# Reshaping a minibinder against a Gordonia Asp23/Gls24 protein

Our starting design was a 68-residue minibinder that lay with its third strand paired along a strand of the target and its second helix resting on the surface next door. The target was an Asp23/Gls24 family envelope stress response protein from Gordonia. Every structure and outcome I describe was computed, and none was measured.

The target sequence: MAPPSADDALVKDIAAAVLAVPGVVELDGGMFGEVATYLPGERVSGIRLSDEEGSVHIVVDLRHDLREVAAQVADTASEISGRRFSVTIEDVTTGEPAAAGTATTESEGELDD

The starting binder: PPPPEGDYWNVYLEPDGTLVLESDEPNIRVAVPVGEEVRRAFAGIDRRVTDAEAQAILRLVVALRRAQ

Predicted starting complex, target first:
């Protein structure tokens, strides 16, 4: 295991702060987890931090204004790291989960998500 | 008058069937997979939309996804 770096601490702080932004459902590293930061003994999905910039990948709840959510995410991440951040929204929800993936399928699967 | 600066999204379809909405301020990219009906509807489109339009488009995409 490589020892944690200053950037490792920033990535953890960014992840926590991003998840706290209203409207953020989760961090999303893509279909194969390709967007992630690897830390000693753990992995932070959906965040990449480089020397010049960073990126955050999230799922957002459409009950919130997308621009406001993404702006808050970018501002928060930039404030923590001193880097400019791009925000990628990998998916959206409408605040009505796919009946939690379980509830809807028990009675009416063909109209299910 | 021209559309408001920095308060719009560019909407286009990627060749792989992903609907993309991008904004320059802040640097935001929305990239959602879409079905055939949405791909057909957005084929060849590359234009600006307002925040309200972007929200409406994405709500429709999710609604169509769930109607499948």
């Amino acid at each position: 295991m490589a020892p944690p770096s200053a950037d490792d601490a920033l990535v953890k702080d960014i992840a926590a702060a991003v998840l706290a932004v209203p409207g953020v459902v989760e961090l999303d590293g893509g279909m194969f987890g390709e967007v992630a930061t690897y830390l000693p003994g753990e992995r932070v999905s959906g965040i990449r931090l480089s020397d010049e910039e960073g990126s955050v990948h999230i799922v957002v709840d459409l009950r919130h204004d997308l621009r406001e959510v993404a702006a808050q995410v970018a501002d928060t991440a930039s404030e923590i790291s001193g880097r400019r951040f791009s925000v990628t929204i990998e998916d959206v929800t409408t605040g009505e989960p796919a009946a939690a993936g379980t509830a809807t399928t028990e009675s009416e699967g063909e109209l299910d998500d | 008058p021209p559309p408001p600066e920095g308060d719009y999204w560019n909407v286009y379809l990627e060749p792989d069937g992903t609907l993309v909405l991008e904004s320059d301020e802040p640097n935001i990219r929305v990239a959602v997979p879409v079905g055939e009906e949405v791909r057909r509807a957005f084929a060849g489109i590359d234009r600006r939309v307002t925040d309200a339009e972007a929200q409406a488009i994405l709500r429709l995409v999710v609604a169509l996804r769930r109607a499948q």

Along the paired strands, binder Arg29 and Ala31 hydrogen-bonded through their backbones to the target's Val87 to Ile89 stretch. From the binder's helix, Gln55, Leu58, Arg59 and Val62 covered a patch around target Leu62, Leu66 and Val92. Meanwhile, the target's Arg67 was surrounded by binder residues, including Trp9, Ser23 and Asp51.

## A31M

Bearing the A31M substitution, the binder was predicted to bind with about unchanged strength. Position 31, in its third strand, held target Ile89 by backbone hydrogen bonding, and methionine did the same without adding a contact. The starting design remained the current lead.

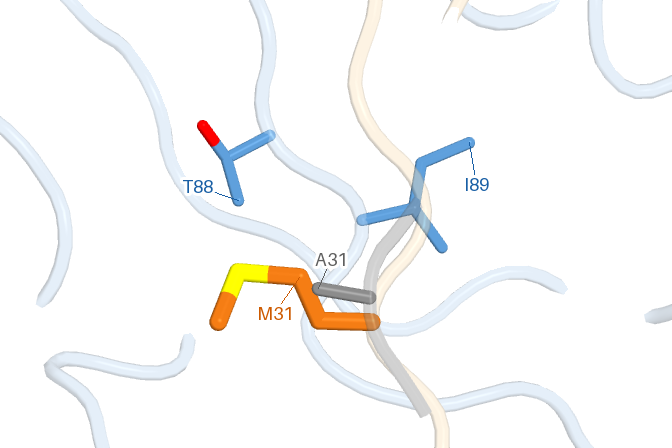
A31M beside target Thr88 and Ile89, with the old side chain in gray, the new one in orange and target residues in blue. Throughout, dashed lines are the polar contacts of just the one model drawn; the discussion ignores those that don't recur across predictions.

## D7K+V30W

The way I read the prediction, D7K+V30W was a loss for binding. In a binder loop, Lys7 lay against target Arg67, which aspartate had only grazed. On the third strand, Trp30 kept valine's contact with target Ile89 and also reached Val92, but binder Ala31 lost its backbone bond to Ile89. Perhaps the bulky ring pried the strands apart, though placing lysine beside arginine could also have hurt.

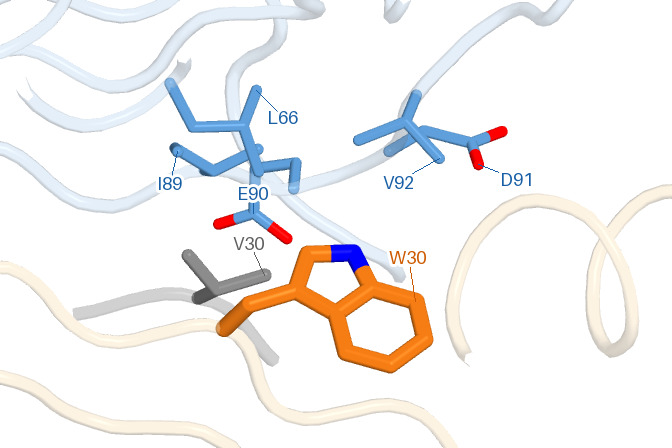
V30W with target Leu66, Ile89, Glu90, Asp91 and Val92.

## S23W+R29I

For S23W+R29I, the computed affinity came back essentially flat. On the binder's second strand, Trp23 traded serine's hydrogen bond to target Arg67 for packing. Binder Tyr8 and Glu25 also lost their backbone bonds to that arginine, and binder Gln55 its bond to target Leu62. Ile29, however, kept the binder paired with target Val87 and Ile89, which may explain the tolerance.

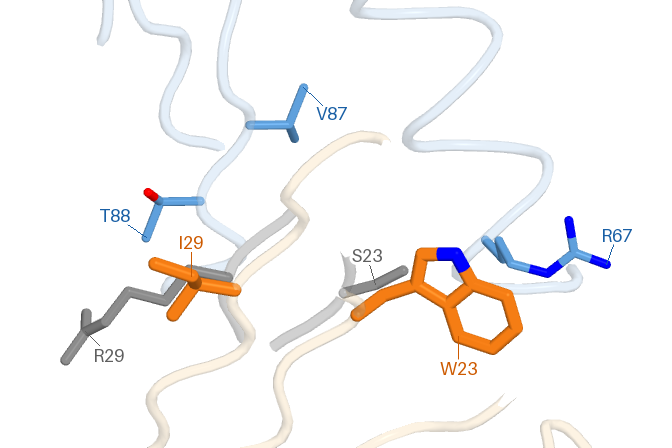
R29I and S23W with target Arg67, Val87 and Thr88.

## A31I+R65E

Should the binder carry A31I+R65E, the prediction went, its affinity would hold roughly steady. Binder Ile31 kept the backbone bond to target Ile89 and added packing against Thr88. In the binder's helix, Glu65 gave up arginine's salt bridge to target Asp91, and Val62 came off target Val92. A gain and a loss may have cancelled, or neither mattered much.

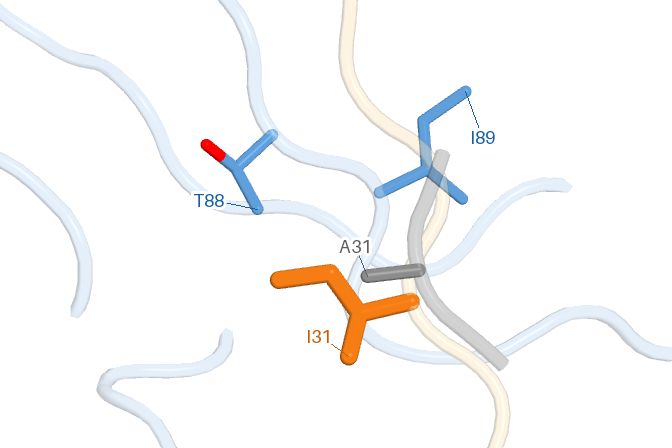
A31I next to target Thr88 and Ile89.

## Y8F

The predicted consequence of Y8F was preserved binding. This residue in the binder's first strand bonded to target Arg67 through its backbone, and still did as phenylalanine. The tyrosine hydroxyl therefore seemed dispensable.

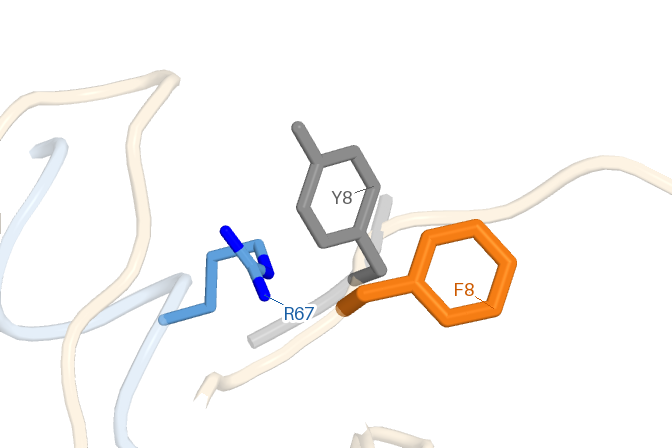
Y8F alongside target Arg67.

## Y8N+Q55M

As modelled, the Y8N+Q55M mutant engaged the target less strongly than the current lead did. Gln55, in the binder's helix, had hydrogen-bonded to the backbone of target Leu62, His64 and Leu66. Methionine lacks that amide and simply rested against Leu62 and Leu66. Binder Asn8 lost the backbone bond to target Arg67. Elsewhere, binder Ile28 picked up target Ile89, while binder Val62 left target Val92. I suspected the missing amide, but the two substitutions were not separated.

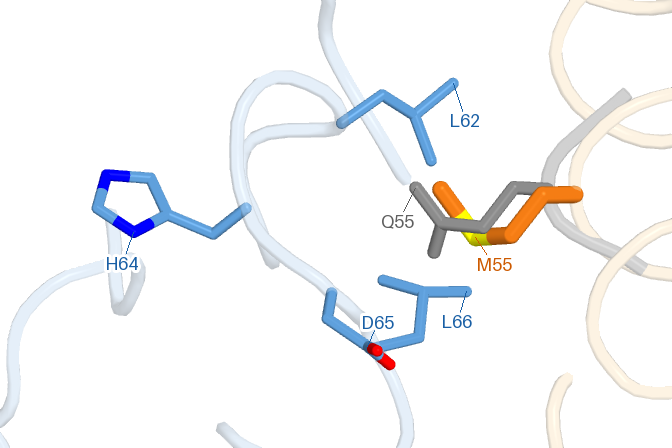
Q55M among target Leu62, His64, Asp65 and Leu66.

## V62S+Q68H

Bearing V62S+Q68H, the binder was expected to bind about as strongly as before. Its helix residue Val62 had sat against target Val92 and Thr94, which the smaller, polar serine hardly reached. Position 68, at the binder's tip, had no lasting contact either way. Apparently this bit of packing could be spared.

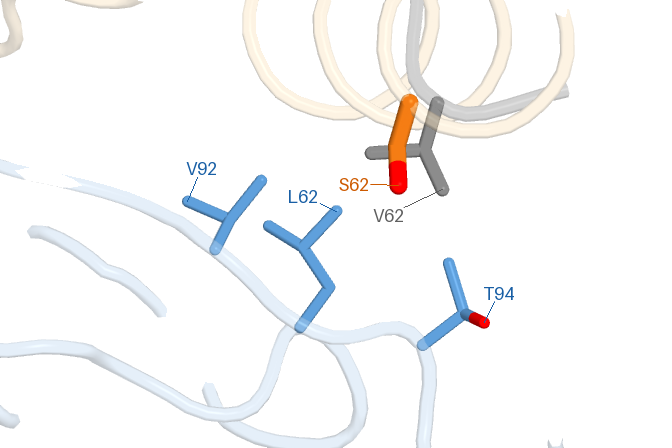
V62S facing target Leu62, Val92 and Thr94.

## I28D+R59W

As I saw it, I28D+R59W was a non-event for predicted binding. On the binder's third strand, Asp28 gave up isoleucine's contact with target Ala70 but formed a salt bridge with Arg67. In the helix, Trp59 lost arginine's bond to the backbone of target Leu62 and spread over Leu62, Arg63 and Thr94.

Binder Asn27 gained packing and a hydrogen bond at target Val87. Against that, binder Trp9 left target Leu66, and binder Ser23 and Glu25 released target Arg67. It looked like an even trade.

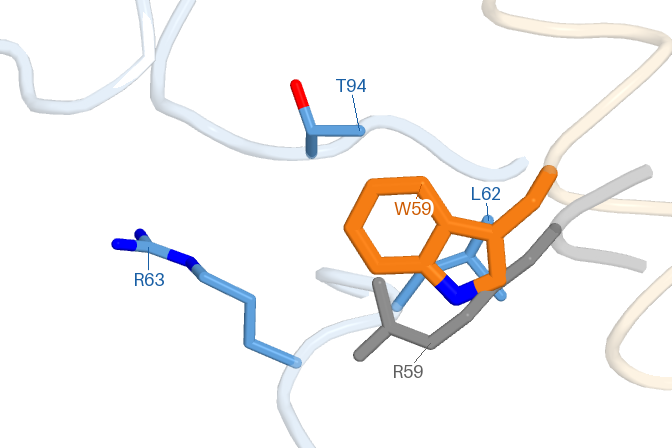
R59W with target Leu62, Arg63 and Thr94.

## Q55M+L58R

For Q55M+L58R, the computed affinity came back far lower. The binder could not be placed with confidence, so I had no new contacts to interpret. Before, its Gln55 had bonded to the target backbone, and its Leu58 had nestled against target Leu62 and Val92. Removing those bonds while pushing a charge into a greasy patch plausibly unseated the helix.

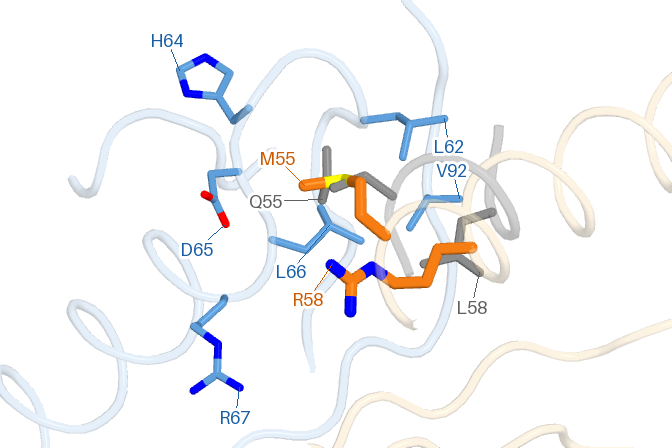
L58R and Q55M with target Leu62, His64, Asp65, Leu66, Arg67 and Val92.

## A31V+P33K

Should the binder carry A31V+P33K, its affinity was expected to rise. Both positions lay in its third strand. Val31 retained the backbone bond to target Ile89 and added packing against Glu90, while Lys33 reached target Met31, where proline had made no steady contact. Valine suits strands and proline generally does not, so either substitution might have steadied the pairing. This mutant became the current lead.

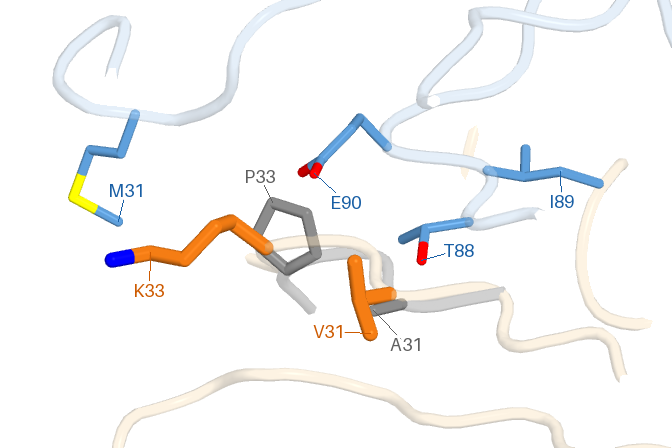
A31V and P33K with target Met31, Thr88, Ile89 and Glu90.

## W9E+S23L

The modelled consequence of W9E+S23L was weakened binding. Trp9, on the binder's first strand, had covered target Leu66 and Arg67, and glutamate held neither. Binder Leu23 touched Arg67 without serine's hydrogen bond, and binder Tyr8, Glu25 and Ile28 lost their hold on that arginine too. Since S23W+R29I had tolerated similar losses of hydrogen bonds, I thought the missing aromatic ring the likelier cause.

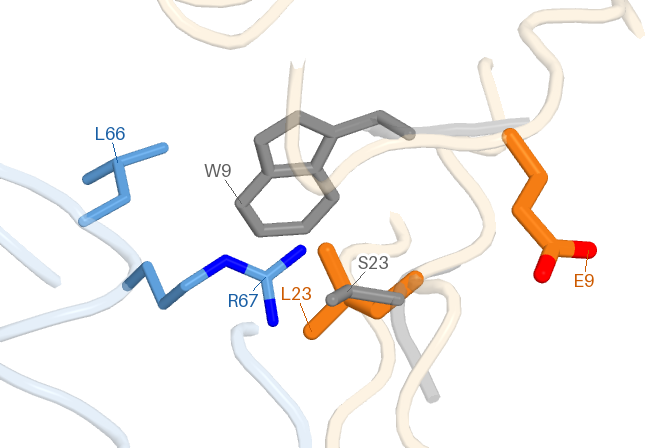
W9E and S23L near target Leu66 and Arg67.

## E53D

The E53D mutant was predicted to engage the target about as strongly as the current lead did. Neither acid at this position in the binder's helix made a lasting target contact, so shortening the side chain presumably disturbed little.

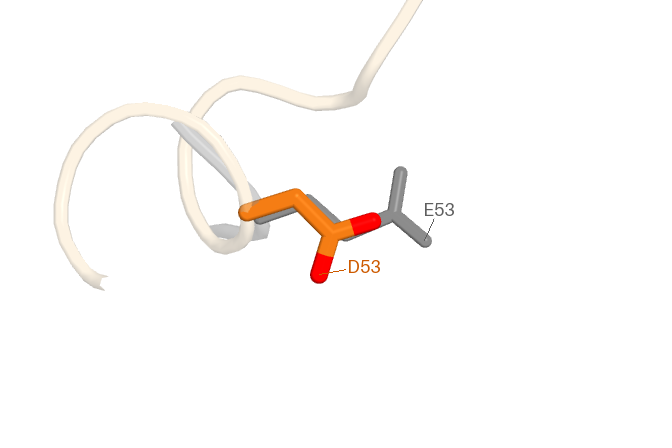
E53D, with no target residue near enough to draw.

## R29E+L58A

Bearing R29E+L58A, the binder kept about the same computed binding strength. Despite the charge reversal, its Glu29 preserved backbone pairing with target Val87 and Ile89, and also leaned on Thr88. In the helix, Ala58 still met target Leu62 but fell short of Leu66 and Val92, while binder Gln55 gained packing against Leu66. Those additions may have made up for the smaller side chain.

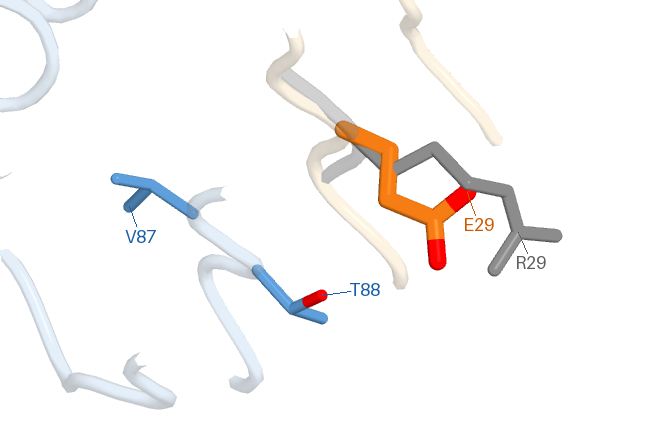
R29E beside target Val87 and Thr88.

## N27H+R66H

To my eye, N27H+R66H made no real difference to predicted binding. Binder loop position 27 only brushed target Ser86 and Val87, before and after. In the helix, His66 dropped the hydrogen bond that arginine made to target Thr94 in the current lead. Binder Trp9 also slipped off target Leu66, and binder Gln55 lost its bond to target His64. The contacts did not explain why these losses were tolerated.

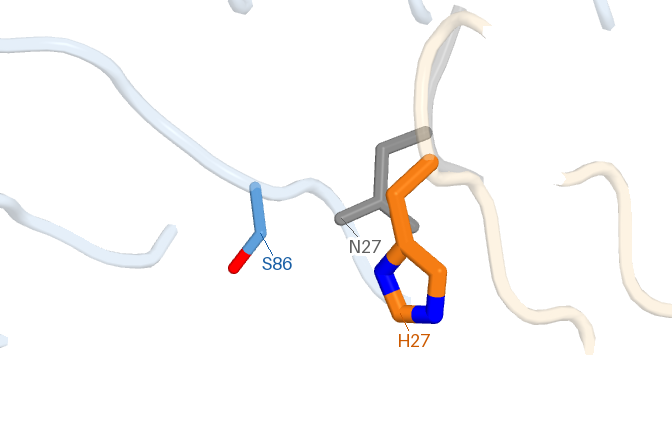
N27H near target Ser86.

## E25D+D51N

For E25D+D51N, the computed affinity came back higher. Asp51, in the binder's helix, had formed a salt bridge with target Arg67 but sat close to the like charge of target Asp65. Neutral Asn51 surrendered the bridge and hydrogen-bonded to Asp65.

In the binder's loop, Asp25 lost the backbone bond to target Arg67, as did binder Tyr8. Binder Ile28 exchanged that arginine for target Ala71, and binder Arg29 settled against target Thr88. Relief of repulsion was an attractive explanation, although neither substitution was tried alone. Both joined A31V+P33K in the current lead.

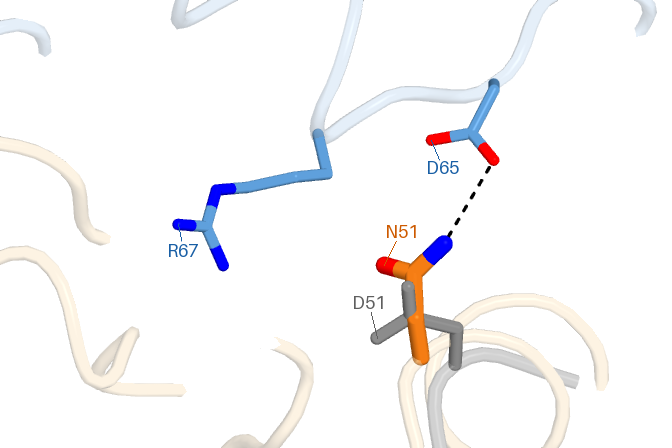
D51N with target Asp65 and Arg67.

## N27D+R66D

Were the binder to carry N27D+R66D, its affinity was predicted to stay about level. Its loop residue Asp27 turned a hydrogen bond with target Arg84 into a salt bridge, touched Ser86 and kept backbone pairing with Val87. Its helix residue Asp66 abandoned arginine's contacts with target Thr94, Glu96 and Ala98. Binder Lys33 regained target Met31, and binder Arg65 bonded to the backbone of target Val92. The exchanges seemed to balance, and the current lead stayed.

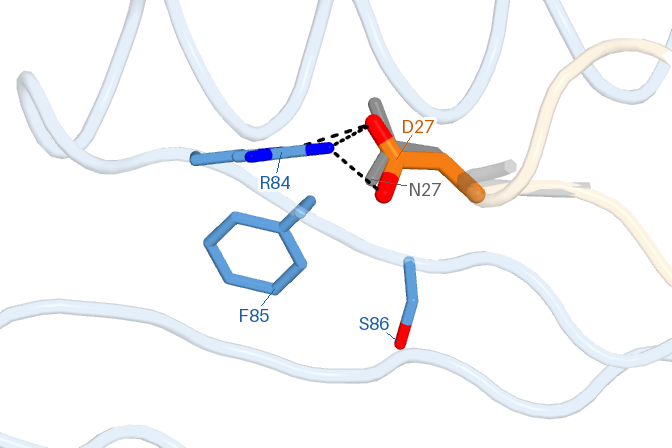
N27D alongside target Arg84, Phe85 and Ser86.

## Y8F+L58F

The computed consequence of Y8F+L58F was weaker binding. Binder position 8 now had no steady target contact with either ring. In the helix, Phe58 met target Leu62, Leu66 and Val92, just as leucine had, but binder Trp9 and Arg59 lost their packing against Leu66 and Leu62, respectively. Because Y8F alone had been neutral in the starting design, I inferred that the larger residue at 58 crowded its neighbours.

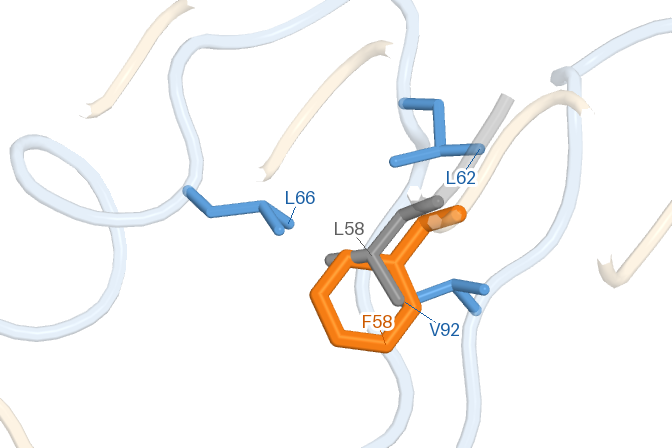
L58F among target Leu62, Leu66 and Val92.

## A41P

In the prediction, the A41P mutant engaged the target more strongly than the current lead did, and it took that place. Position 41 lay in a binder loop with no steady target contact before or after, so the contacts offered no explanation. Proline might have stiffened the loop in a useful shape, but that was conjecture.

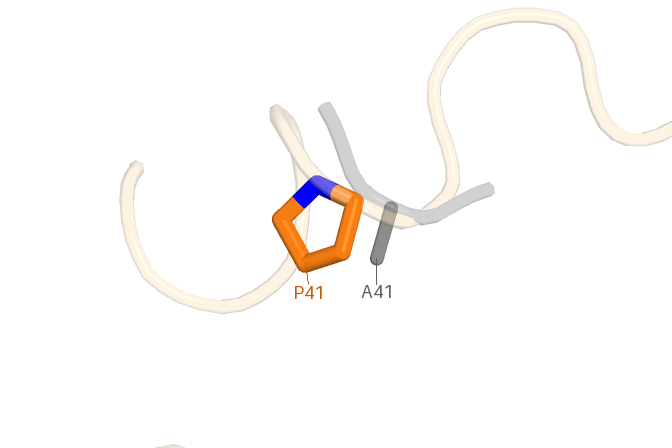
A41P, with no target residue within drawing distance.

## A31V+P33K+E25D+D51N+A41P

The best design overall combined these substitutions. It was predicted to bind far more strongly than the starting design, with a confidently modelled interface.

Its sequence: PPPPEGDYWNVYLEPDGTLVLESDDPNIRVVVKVGEEVRRPFAGIDRRVTNAEAQAILRLVVALRRAQ

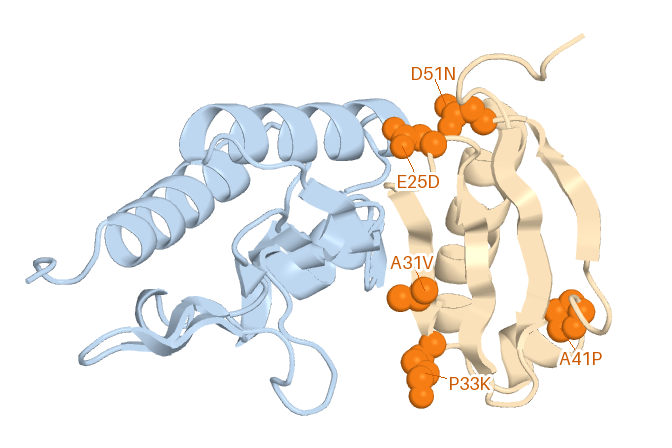
The whole final complex, with the target in pale blue, the binder in pale orange and side chains that differ from the start as orange spheres.

So what did this target want? First, the predictions favored a binder strand paired with target Val87 and Ile89 through the backbones of binder positions 27, 29 and 31. Side chains there were fairly free to vary, and valine at 31 together with lysine at 33 improved predicted binding. Position 30 appeared to suit a compact hydrophobic residue.

Second, they favored covering target Leu62, Leu66 and Val92 without crowding them. On the binder, that meant tryptophan at 9, a modest aliphatic residue at 58, and glutamine at 55 to bond to the target backbone. They also favored a neutral amide at binder position 51, facing target Asp65, in combination with aspartate at 25, and proline at 41, away from the interface. Individual contacts from binder positions 62, 65 and 66 looked negotiable.

The predictions argued against bulk at binder position 30, a ring or a positive charge at 58, an acid at 9, and methionine at 55. Each of those warnings came from paired substitutions, so each remained an inference about which partner did the harm.